The starting design is a nanobody (VHH) that rests all three of its CDR loops on the protein component of ribonuclease P from Gammaproteobacteria.

Target: MQDTRLNFSAAQRLKTPKQFQAVYQSKQWGGSAHFTYNVLATDIETAVLGVTVSKKVSKAAVHRNRIKRQMKEFYRLRQHQLTGAHVVITAKPSSLKATDEQRQASLTELWDKLMRWQRWQRKQQAKQPSSKSP

Starting design: QVQLVESGGGLVQPGGRLRLSCAASGWTEDINLMQWYRQSPGTERELVAAIQMDDGIKDYGDSVKGRFTISRDNAKTTVYLEMNSLKPEDTATYYCSAYDPENQYWGRGTQVTVSS

Backbone model:
């Protein structure tokens, strides 16, 4: 039985403010009850994820880290479904008081919206003119 | 709805230092990224420094690396710019900027003038 590689390595993570700014500047975003996404289409097949939790939660650092782990694990298990994109997922303040189940359902809703965006994006790319003057 | 207010600008001699502050107010709970920009007359705005509000990871423009330091106070949603070893070339209006997932916000700016 072959083990499927579901690692979430450093190369698959957005790290710098410049990288995050580029994604925010795309102005393509969506939301669910407890999370938002921002997404930038790229020419590179490998997707890259940034994860943020609202900074107003410094007193709840344990909770903030737990939510980040849940977000990263959610992505890790589904990462092959997203290609050609840089995405930032942000936990809203409301996620701090949500249950694990409520956060999971909200992440699933967000992911479904992101997948609809990806299908739309691929259709736009497929509509490019098939001919150009030399 | 977010308002950004810069303070701490002024006139200083070459080699001097200043500390700028940017206080955010309003709906600040979703702000993920705060930045300092500057602009001299006749030029485009230039990124000076940026900080991620979640984990504190920072970035700097090449012309200010080693001289300027950005920092944050998350409890107040405030960022600071410590400017050391100031040069005449640092003369500009300095603007604070912030992002949440939906919008970018700008302050009105604070003037920094470095002159002998």
């Amino acid at each position: 039985m072959q083990d499927t590689r579901l690692n979430f390595s450093a190369a698959q993570r957005l790290k710098t403010p410049k990288q995050f700014q580029a994604v925010y500047q795309s102005k393509q975003w969506g939301g669910s009850a407890h999370f938002t996404y921002n997404v930038l289409a790229t020419d590179i097949e490998t997707a890259v994820l940034g994860v943020t939790v609202s900074k107003k939660v410094s007193k709840a650092a344990v909770h903030r880290n737990r939510i980040k782990r849940q977000m990263k694990e959610f992505y890790r298990l589904r990462q092959h479904q997203l290609t050609g994109a840089h995405v930032v997922i942000t936990a809203k303040p409301s996620s701090l008081k949500a249950t694990d189940e409520q956060r999971q359902a909200s992440l699933t809703e967000l992911w479904d919206k992101l997948m609809r965006w990806q299908r739309w994006q691929r259709k736009q790319q497929a509509k490019q003119p098939s001919s150009k003057s030399p | 709805q977010v308002q950004l207010v810069e303070s701490g600008g002024g006139l200083v001699q070459p080699g001097g230092r200043l500390r700028l502050s940017c206080a955010a107010s309003g709906w600040t709970e979703d702000i993920n990224l705060m930045q300092w920009y500057r602009q001299s007359p006749g030029t485009e705005r230039e990124l000076v420094a940026a900080i991620q509000m979640d984990d504190g990871i920072k970035d700097y423009g090449d012309s200010v690396k080693g001289r300027f330091t950005i920092s944050r106070d998350n409890a107040k949603t405030t960022v600071y710019l410590e400017m050391n070893s100031l040069k005449p070339e640092d003369t500009a209006t300095y603007y604070c900027s912030a992002y949440d997932p939906e919008n970018q916000y700008w302050g009105r700016g604070t003037q920094v003038t470095v002159s002998s």

Numbering runs sequentially along each chain, with no antibody scheme. The binder's Leu33, Gln52 and Tyr99 cover a target helix bearing Pro17, Phe20, Gln21, Tyr24 and Gln25. CDR3 also lies against the target's strands, while CDR1 and CDR2 reach its loop from Val53 to Lys56. Every structure and outcome here is computed, and nothing has been measured in the lab.

## Trial 1: Asp59Tyr/Pro101Ser

Asp59Tyr/Pro101Ser comes out far behind the starting design in the prediction. Originally, binder Asp59 rests on target Pro17, and binder Pro101 lies against target Thr36 with a backbone hydrogen bond to Asn38. The variant cannot be placed reliably, so neither the added bulk nor the loss of proline's rigidity can be singled out.

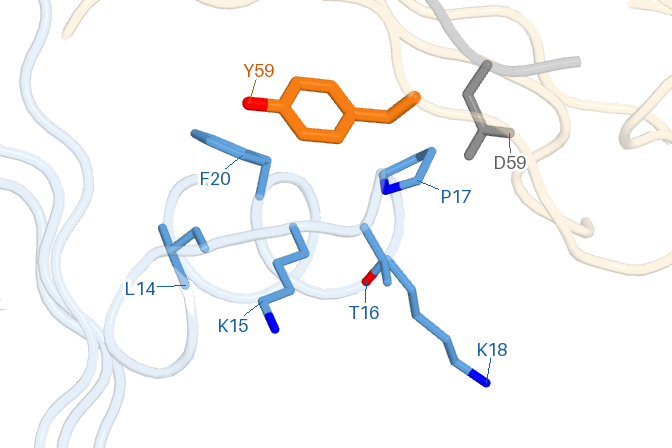
Asp59Tyr near target Pro17 and Lys18, with the old side chain gray, the new one orange and target residues blue. Dashes in these pictures mark polar contacts in a single prediction; a bond that most other predictions lack is treated as absent in the text.

## Trial 2: Lys58Thr/Glu102Arg

Lys58Thr/Glu102Arg comes out far ahead and becomes the best design so far. Binder position 58 only grazes target Pro17 before and after, and binder position 102 keeps leaning on target Trp29. Arginine can stack well on a tryptophan ring, but here it also brings a positive charge near target Lys92. The contacts do not settle which substitution helps, or why.

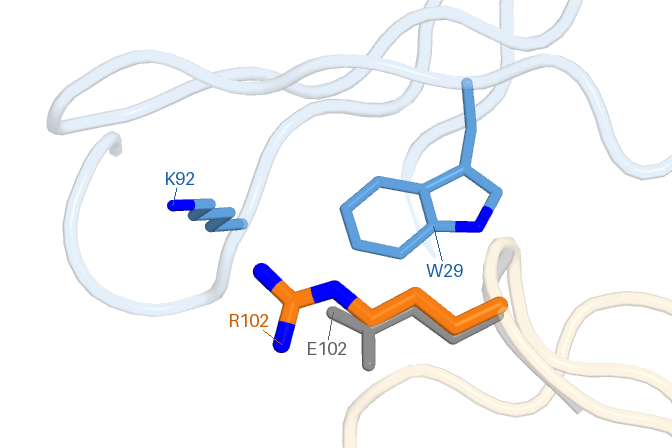
Glu102Arg with target Trp29 and Lys92.

## Trial 3: Tyr99Ser

With Tyr99Ser, the prediction falls far behind the best design so far. This CDR3 tyrosine spreads over target Gln21, Tyr24 and Gln25 and hydrogen-bonds to both glutamines. The variant has no dependable placement, plausibly because serine is too small to cover that helix face.

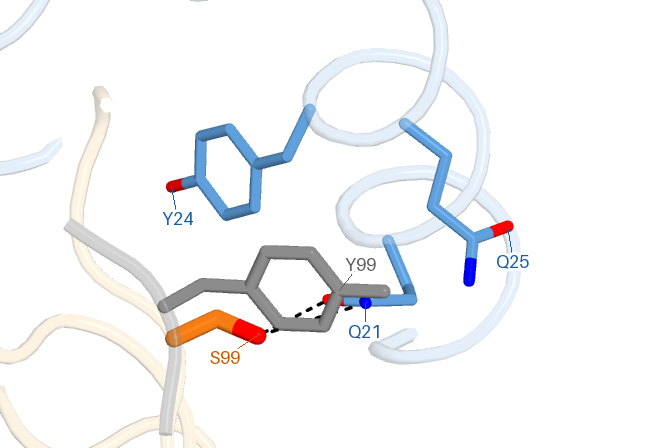
Tyr99Ser with target Gln21, Tyr24 and Gln25.

## Trial 4: Pro101Gln

Pro101Gln lands far behind. In CDR3, glutamine keeps the backbone hydrogen bond to target Asn38 but loses proline's packing against Thr36 and Thr90. Hydrogen bonds from binder Asn32 to target Thr90 and from binder Gln52 to the target's Lys15 backbone also go. A long polar side chain seems a poor fit against these strands.

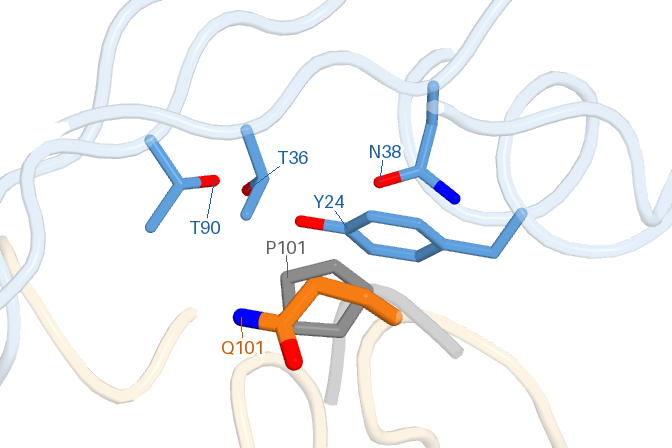
Pro101Gln with target Thr36, Asn38 and Thr90.

## Trial 5: Thr58Phe/Asp100Ile

The prediction puts Thr58Phe/Asp100Ile far behind. Binder position 58 still just brushes target Pro17, while binder position 100 loses a faint contact with target Tyr24. Such small local changes explain little. The effect may be indirect, since binder Gln52 and Tyr99 lose hydrogen bonds to the target's Lys15 backbone and Gln21, respectively.

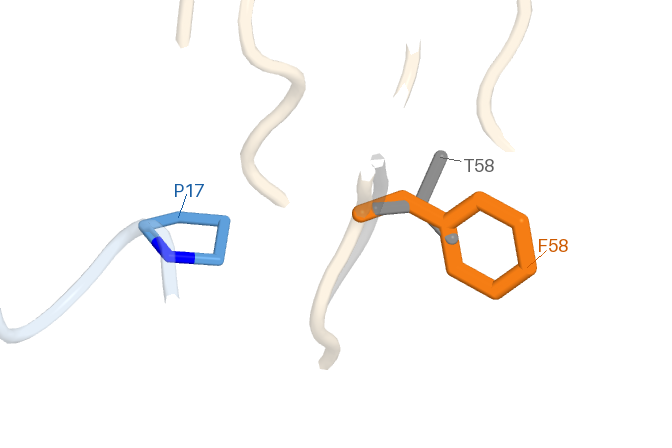
Thr58Phe beside target Pro17.

## Trial 6: Gln52Leu

Gln52Leu comes out ahead and is carried forward. In CDR2, leucine sits on target Pro17 and Phe20 as glutamine did, without the hydrogen bond to the Lys15 backbone. Binder Asn32 also loses its contacts with target Tyr24 and Thr90. Matching two nonpolar rings with a nonpolar side chain apparently outweighs these losses.

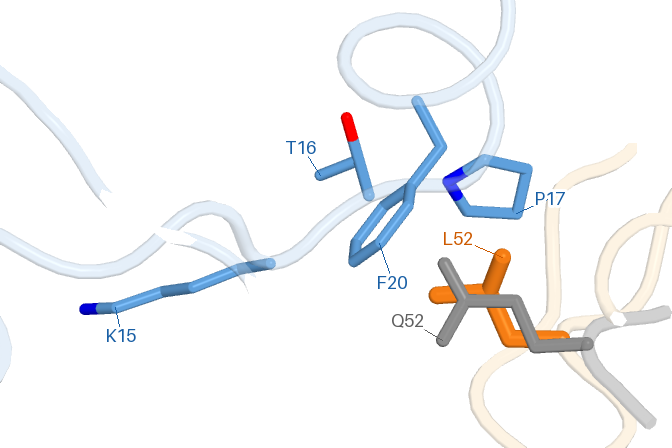
Gln52Leu with target Lys15, Pro17 and Phe20.

## Trial 7: Tyr99Ile

Tyr99Ile falls behind the best design so far. Isoleucine still touches target Tyr24 but gives up all contact with Gln21 and Gln25. Binder Asn32 regains target Tyr24 and Thr90 while losing Thr52. Being hydrophobic seems insufficient at binder position 99, where a short branched chain covers less than a ring.

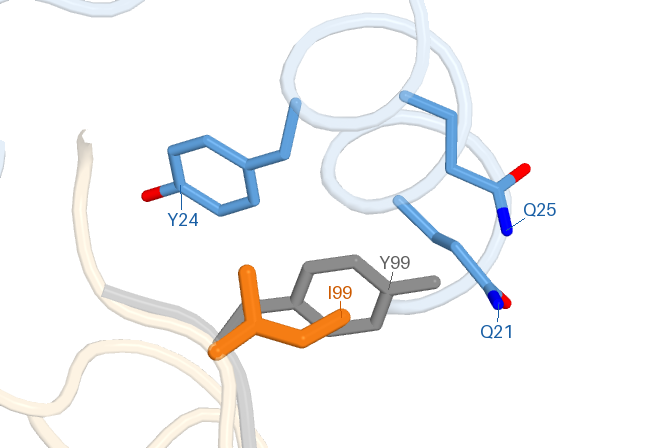
Tyr99Ile with target Gln21, Tyr24 and Gln25.

## Trial 8: Pro101Thr

Pro101Thr comes out about level and is not kept. Threonine lets go of target Thr36 but preserves the backbone bond to Asn38 and the packing against Thr90. Glutamine lost that packing, which suggests that a compact fit against target Thr90 matters more than the proline ring itself.

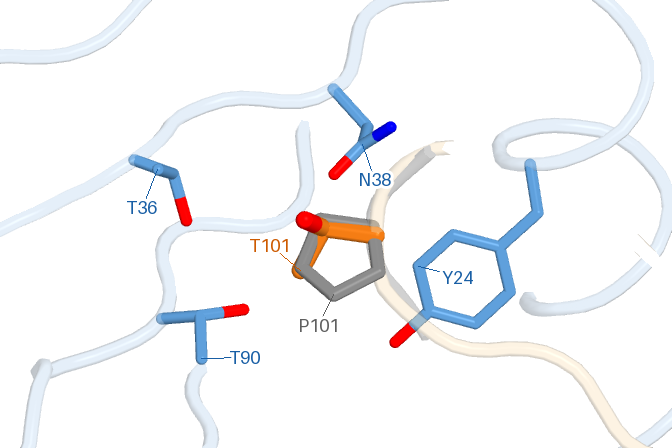
Pro101Thr with target Thr36, Asn38 and Thr90.

## Trial 9: Trp27Phe

Trp27Phe leaves the prediction essentially unchanged, so tryptophan stays. Either CDR1 ring lies against target Lys56, and the phenylalanine adds a backbone hydrogen bond to it. The smaller aromatic appears to serve equally well beside the lysine's long carbon chain.

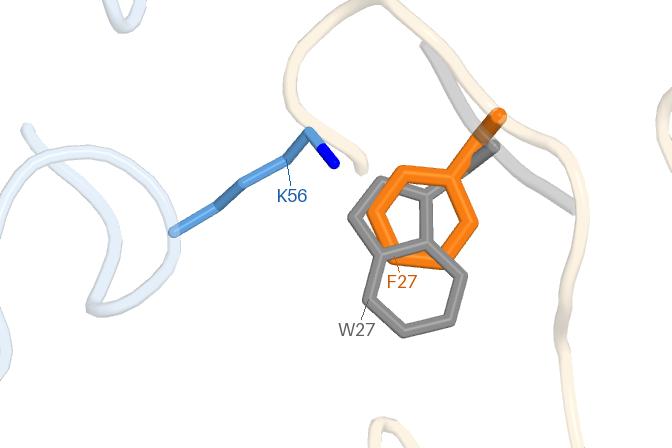
Trp27Phe beside target Lys56.

## Trial 10: Trp27Gln/Tyr99Gln

Trp27Gln/Tyr99Gln finishes behind. Binder position 27 loses its hold on target Lys56. Binder Gln99 touches target Tyr24 and hydrogen-bonds to Gln25, but no longer engages Gln21. Both substitutions trade a broad ring for a flexible amide, and either could be costly.

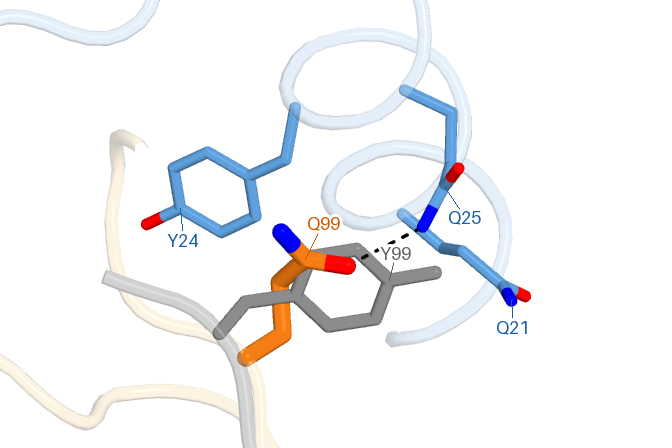
Tyr99Gln with target Gln21, Tyr24 and Gln25.

## Trial 11: Asp54Gly/Asp100Arg

Asp54Gly/Asp100Arg comes out behind. In CDR2, Asp54 forms a salt bridge with target Lys68 and a hydrogen bond to the Val53 backbone, and glycine makes neither. Binder Arg100 finds no lasting partner. The missing salt bridge is a likely cause, though added positive charge may also suit this basic target poorly.

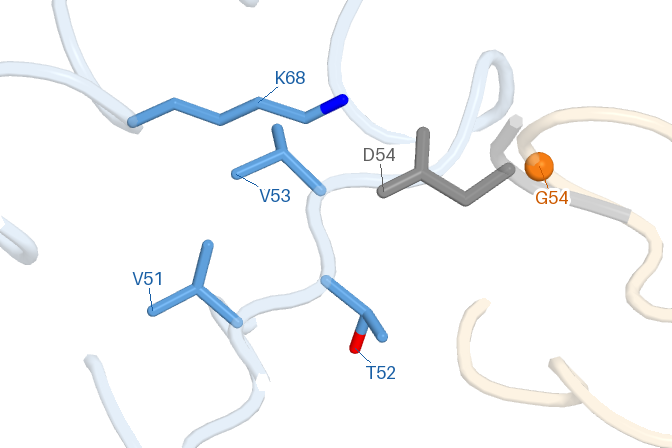
Asp54Gly with target Val53 and Lys68.

## Trial 12: Glu29Leu

Glu29Leu roughly ties with the best design so far and is set aside. The CDR1 glutamate only skims target Thr36, whereas leucine meets Lys56, Val57 and Pro93 and makes a backbone hydrogen bond to Ser54. Meanwhile, binder Trp27 leaves target Lys56 and binder Pro101 leaves target Thr36, so gains and losses may cancel.

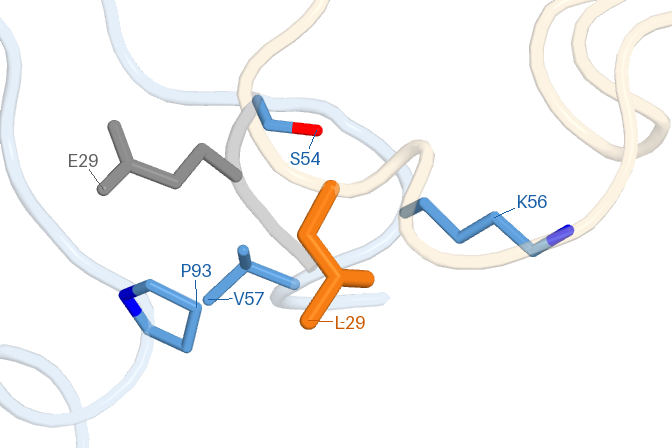
Glu29Leu with target Ser54, Lys56, Val57 and Pro93, the old binder overlaid on the new pose.

## Trial 13: Leu52Met

Leu52Met makes no real difference to the prediction, and leucine remains. Both side chains cover target Pro17 and Phe20, consistent with a patch that accepts nonpolar residues of about this size, branched or not.

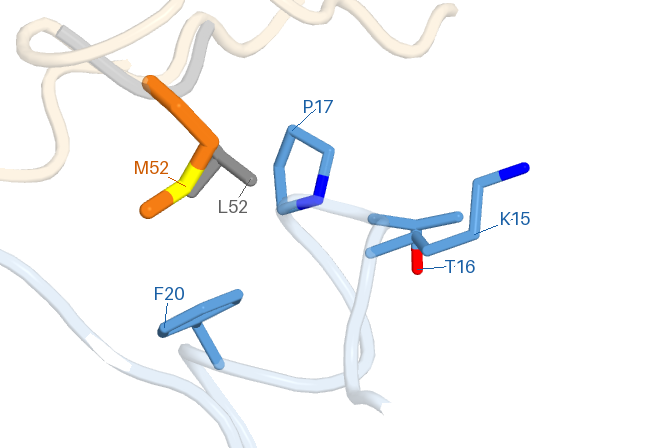
Leu52Met with target Pro17 and Phe20.

## Trial 14: Arg102Ile

Arg102Ile ends about even and is not adopted. Isoleucine rests on target Trp29 as arginine does, so this contact seems to need no positive charge. The gain in trial 2 could instead reflect removing the binder's glutamate or changing its position 58.

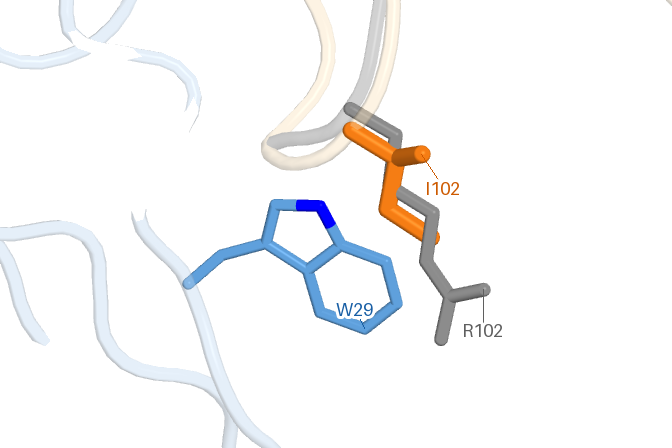
Arg102Ile beside target Trp29.

## Trial 15: Leu33Met/Tyr99Arg

Leu33Met/Tyr99Arg drops far behind. In CDR1, methionine keeps leucine's contacts with target Pro17, Gln21 and Tyr24 and adds Phe20. Binder Arg99 hydrogen-bonds to target Gln21 and the Tyr24 backbone, but its packing shrinks to Tyr24 alone. Hydrogen bonds may be a poor replacement for the ring, although the methionine could share the blame.

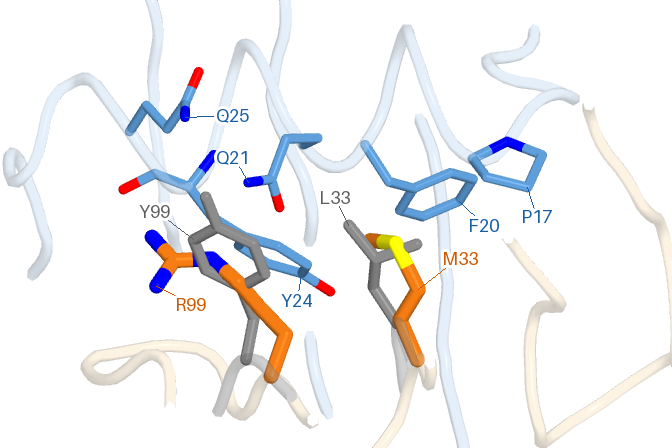
Leu33Met/Tyr99Arg with target Pro17, Phe20, Gln21, Tyr24 and Gln25.

## Trial 16: Leu52Ala/Asp59Leu

For Leu52Ala/Asp59Leu, the prediction comes out far behind. Both original CDR2 residues touch target Pro17, and the leucine also reaches Phe20. The variant's position is too uncertain to read contacts from. Alanine may leave that patch uncovered, but binder Asp59 is also replaced, as in trial 1, and is never tested alone.

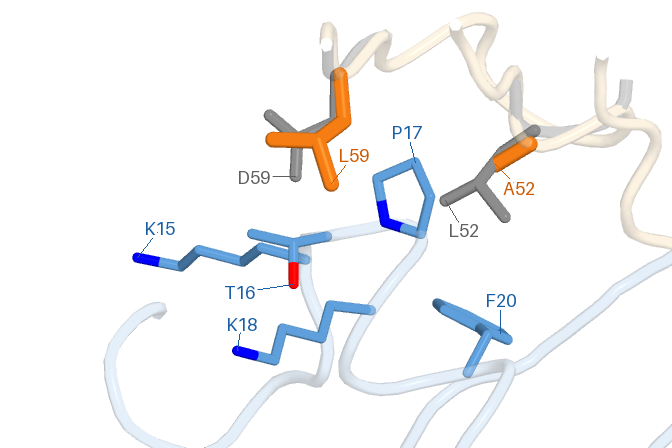
Leu52Ala/Asp59Leu near target Pro17 and Phe20, the variant overlaid on the earlier design's pose.

## Trial 17: Asp30Leu/Tyr99Phe

Asp30Leu/Tyr99Phe comes out ahead and is kept. Binder Phe99 still covers target Gln21, Tyr24 and Gln25 without tyrosine's hydrogen bonds, suggesting that the ring matters more than the hydroxyl. In CDR1, Asp30 touched target Ser54 and Thr90 and hydrogen-bonded to the serine, whereas leucine only skims Thr90 through Pro93.

Nearby, binder Thr28 gains a hydrogen bond to target Lys56 as binder Trp27 loses contact with it. Binder Glu29 picks up target Ser54 and Pro93. The benefit could come from either substitution or both.

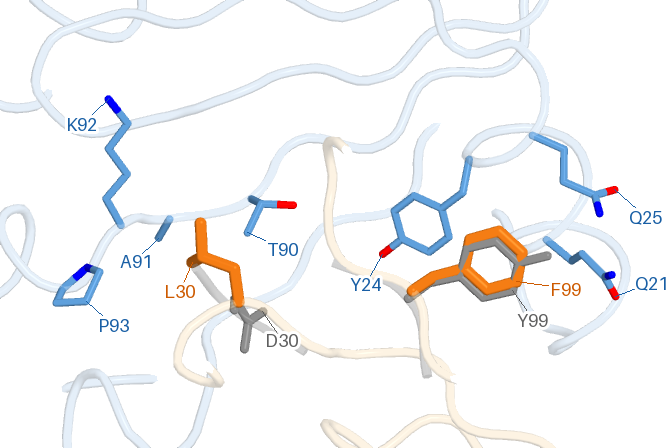
Asp30Leu/Tyr99Phe with target Gln21, Tyr24, Gln25 and Thr90 through Pro93.

## The best design overall

The design from trial 17 is the best of the series, far ahead of the start in the prediction. It carries Asp30Leu/Gln52Leu/Lys58Thr/Tyr99Phe/Glu102Arg, and its interface is modelled with confidence.

Final design: QVQLVESGGGLVQPGGRLRLSCAASGWTELINLMQWYRQSPGTERELVAAILMDDGITDYGDSVKGRFTISRDNAKTTVYLEMNSLKPEDTATYYCSAFDPRNQYWGRGTQVTVSS

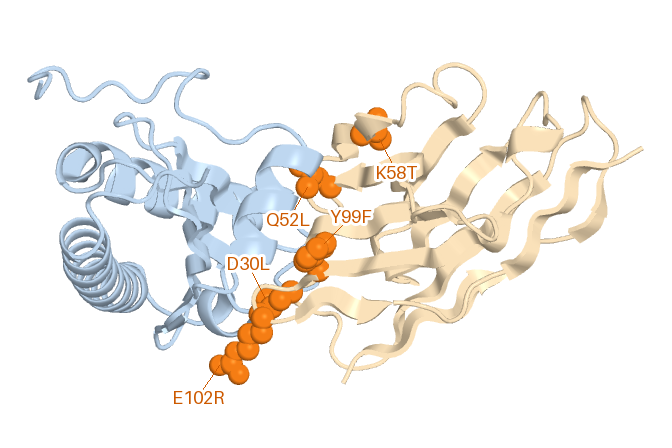
The final complex, with the target pale blue, the binder pale orange and side chains that differ from the start as orange spheres.

## What this target wants

The predictions favor broad coverage of the target helix. That means an aromatic ring at binder position 99, over target Gln21, Tyr24 and Gln25, and leucine or methionine at binder position 52, over target Pro17 and Phe20. Binder Leu33 also lies on this helix, and binder Gln35 and Tyr37 hydrogen-bond to target Gln21, though no trial isolates their contributions.

Around that core, the favored binders have a compact proline or threonine at 101 against target Thr90, and arginine or isoleucine at 102 against target Trp29. On the evidence of paired substitutions only, they also keep their own Asp54, which meets target Lys68, along with their Asp59 and Asp100. Binder positions 27 and 29 allow some variation.

The predictions argue against a nonaromatic residue at binder position 99, glutamine at 101 and, less certainly, a very small side chain at 52. They also caution against choosing a side chain for its hydrogen bonds alone, since the best design gives those up at positions 52 and 99 while keeping the packing.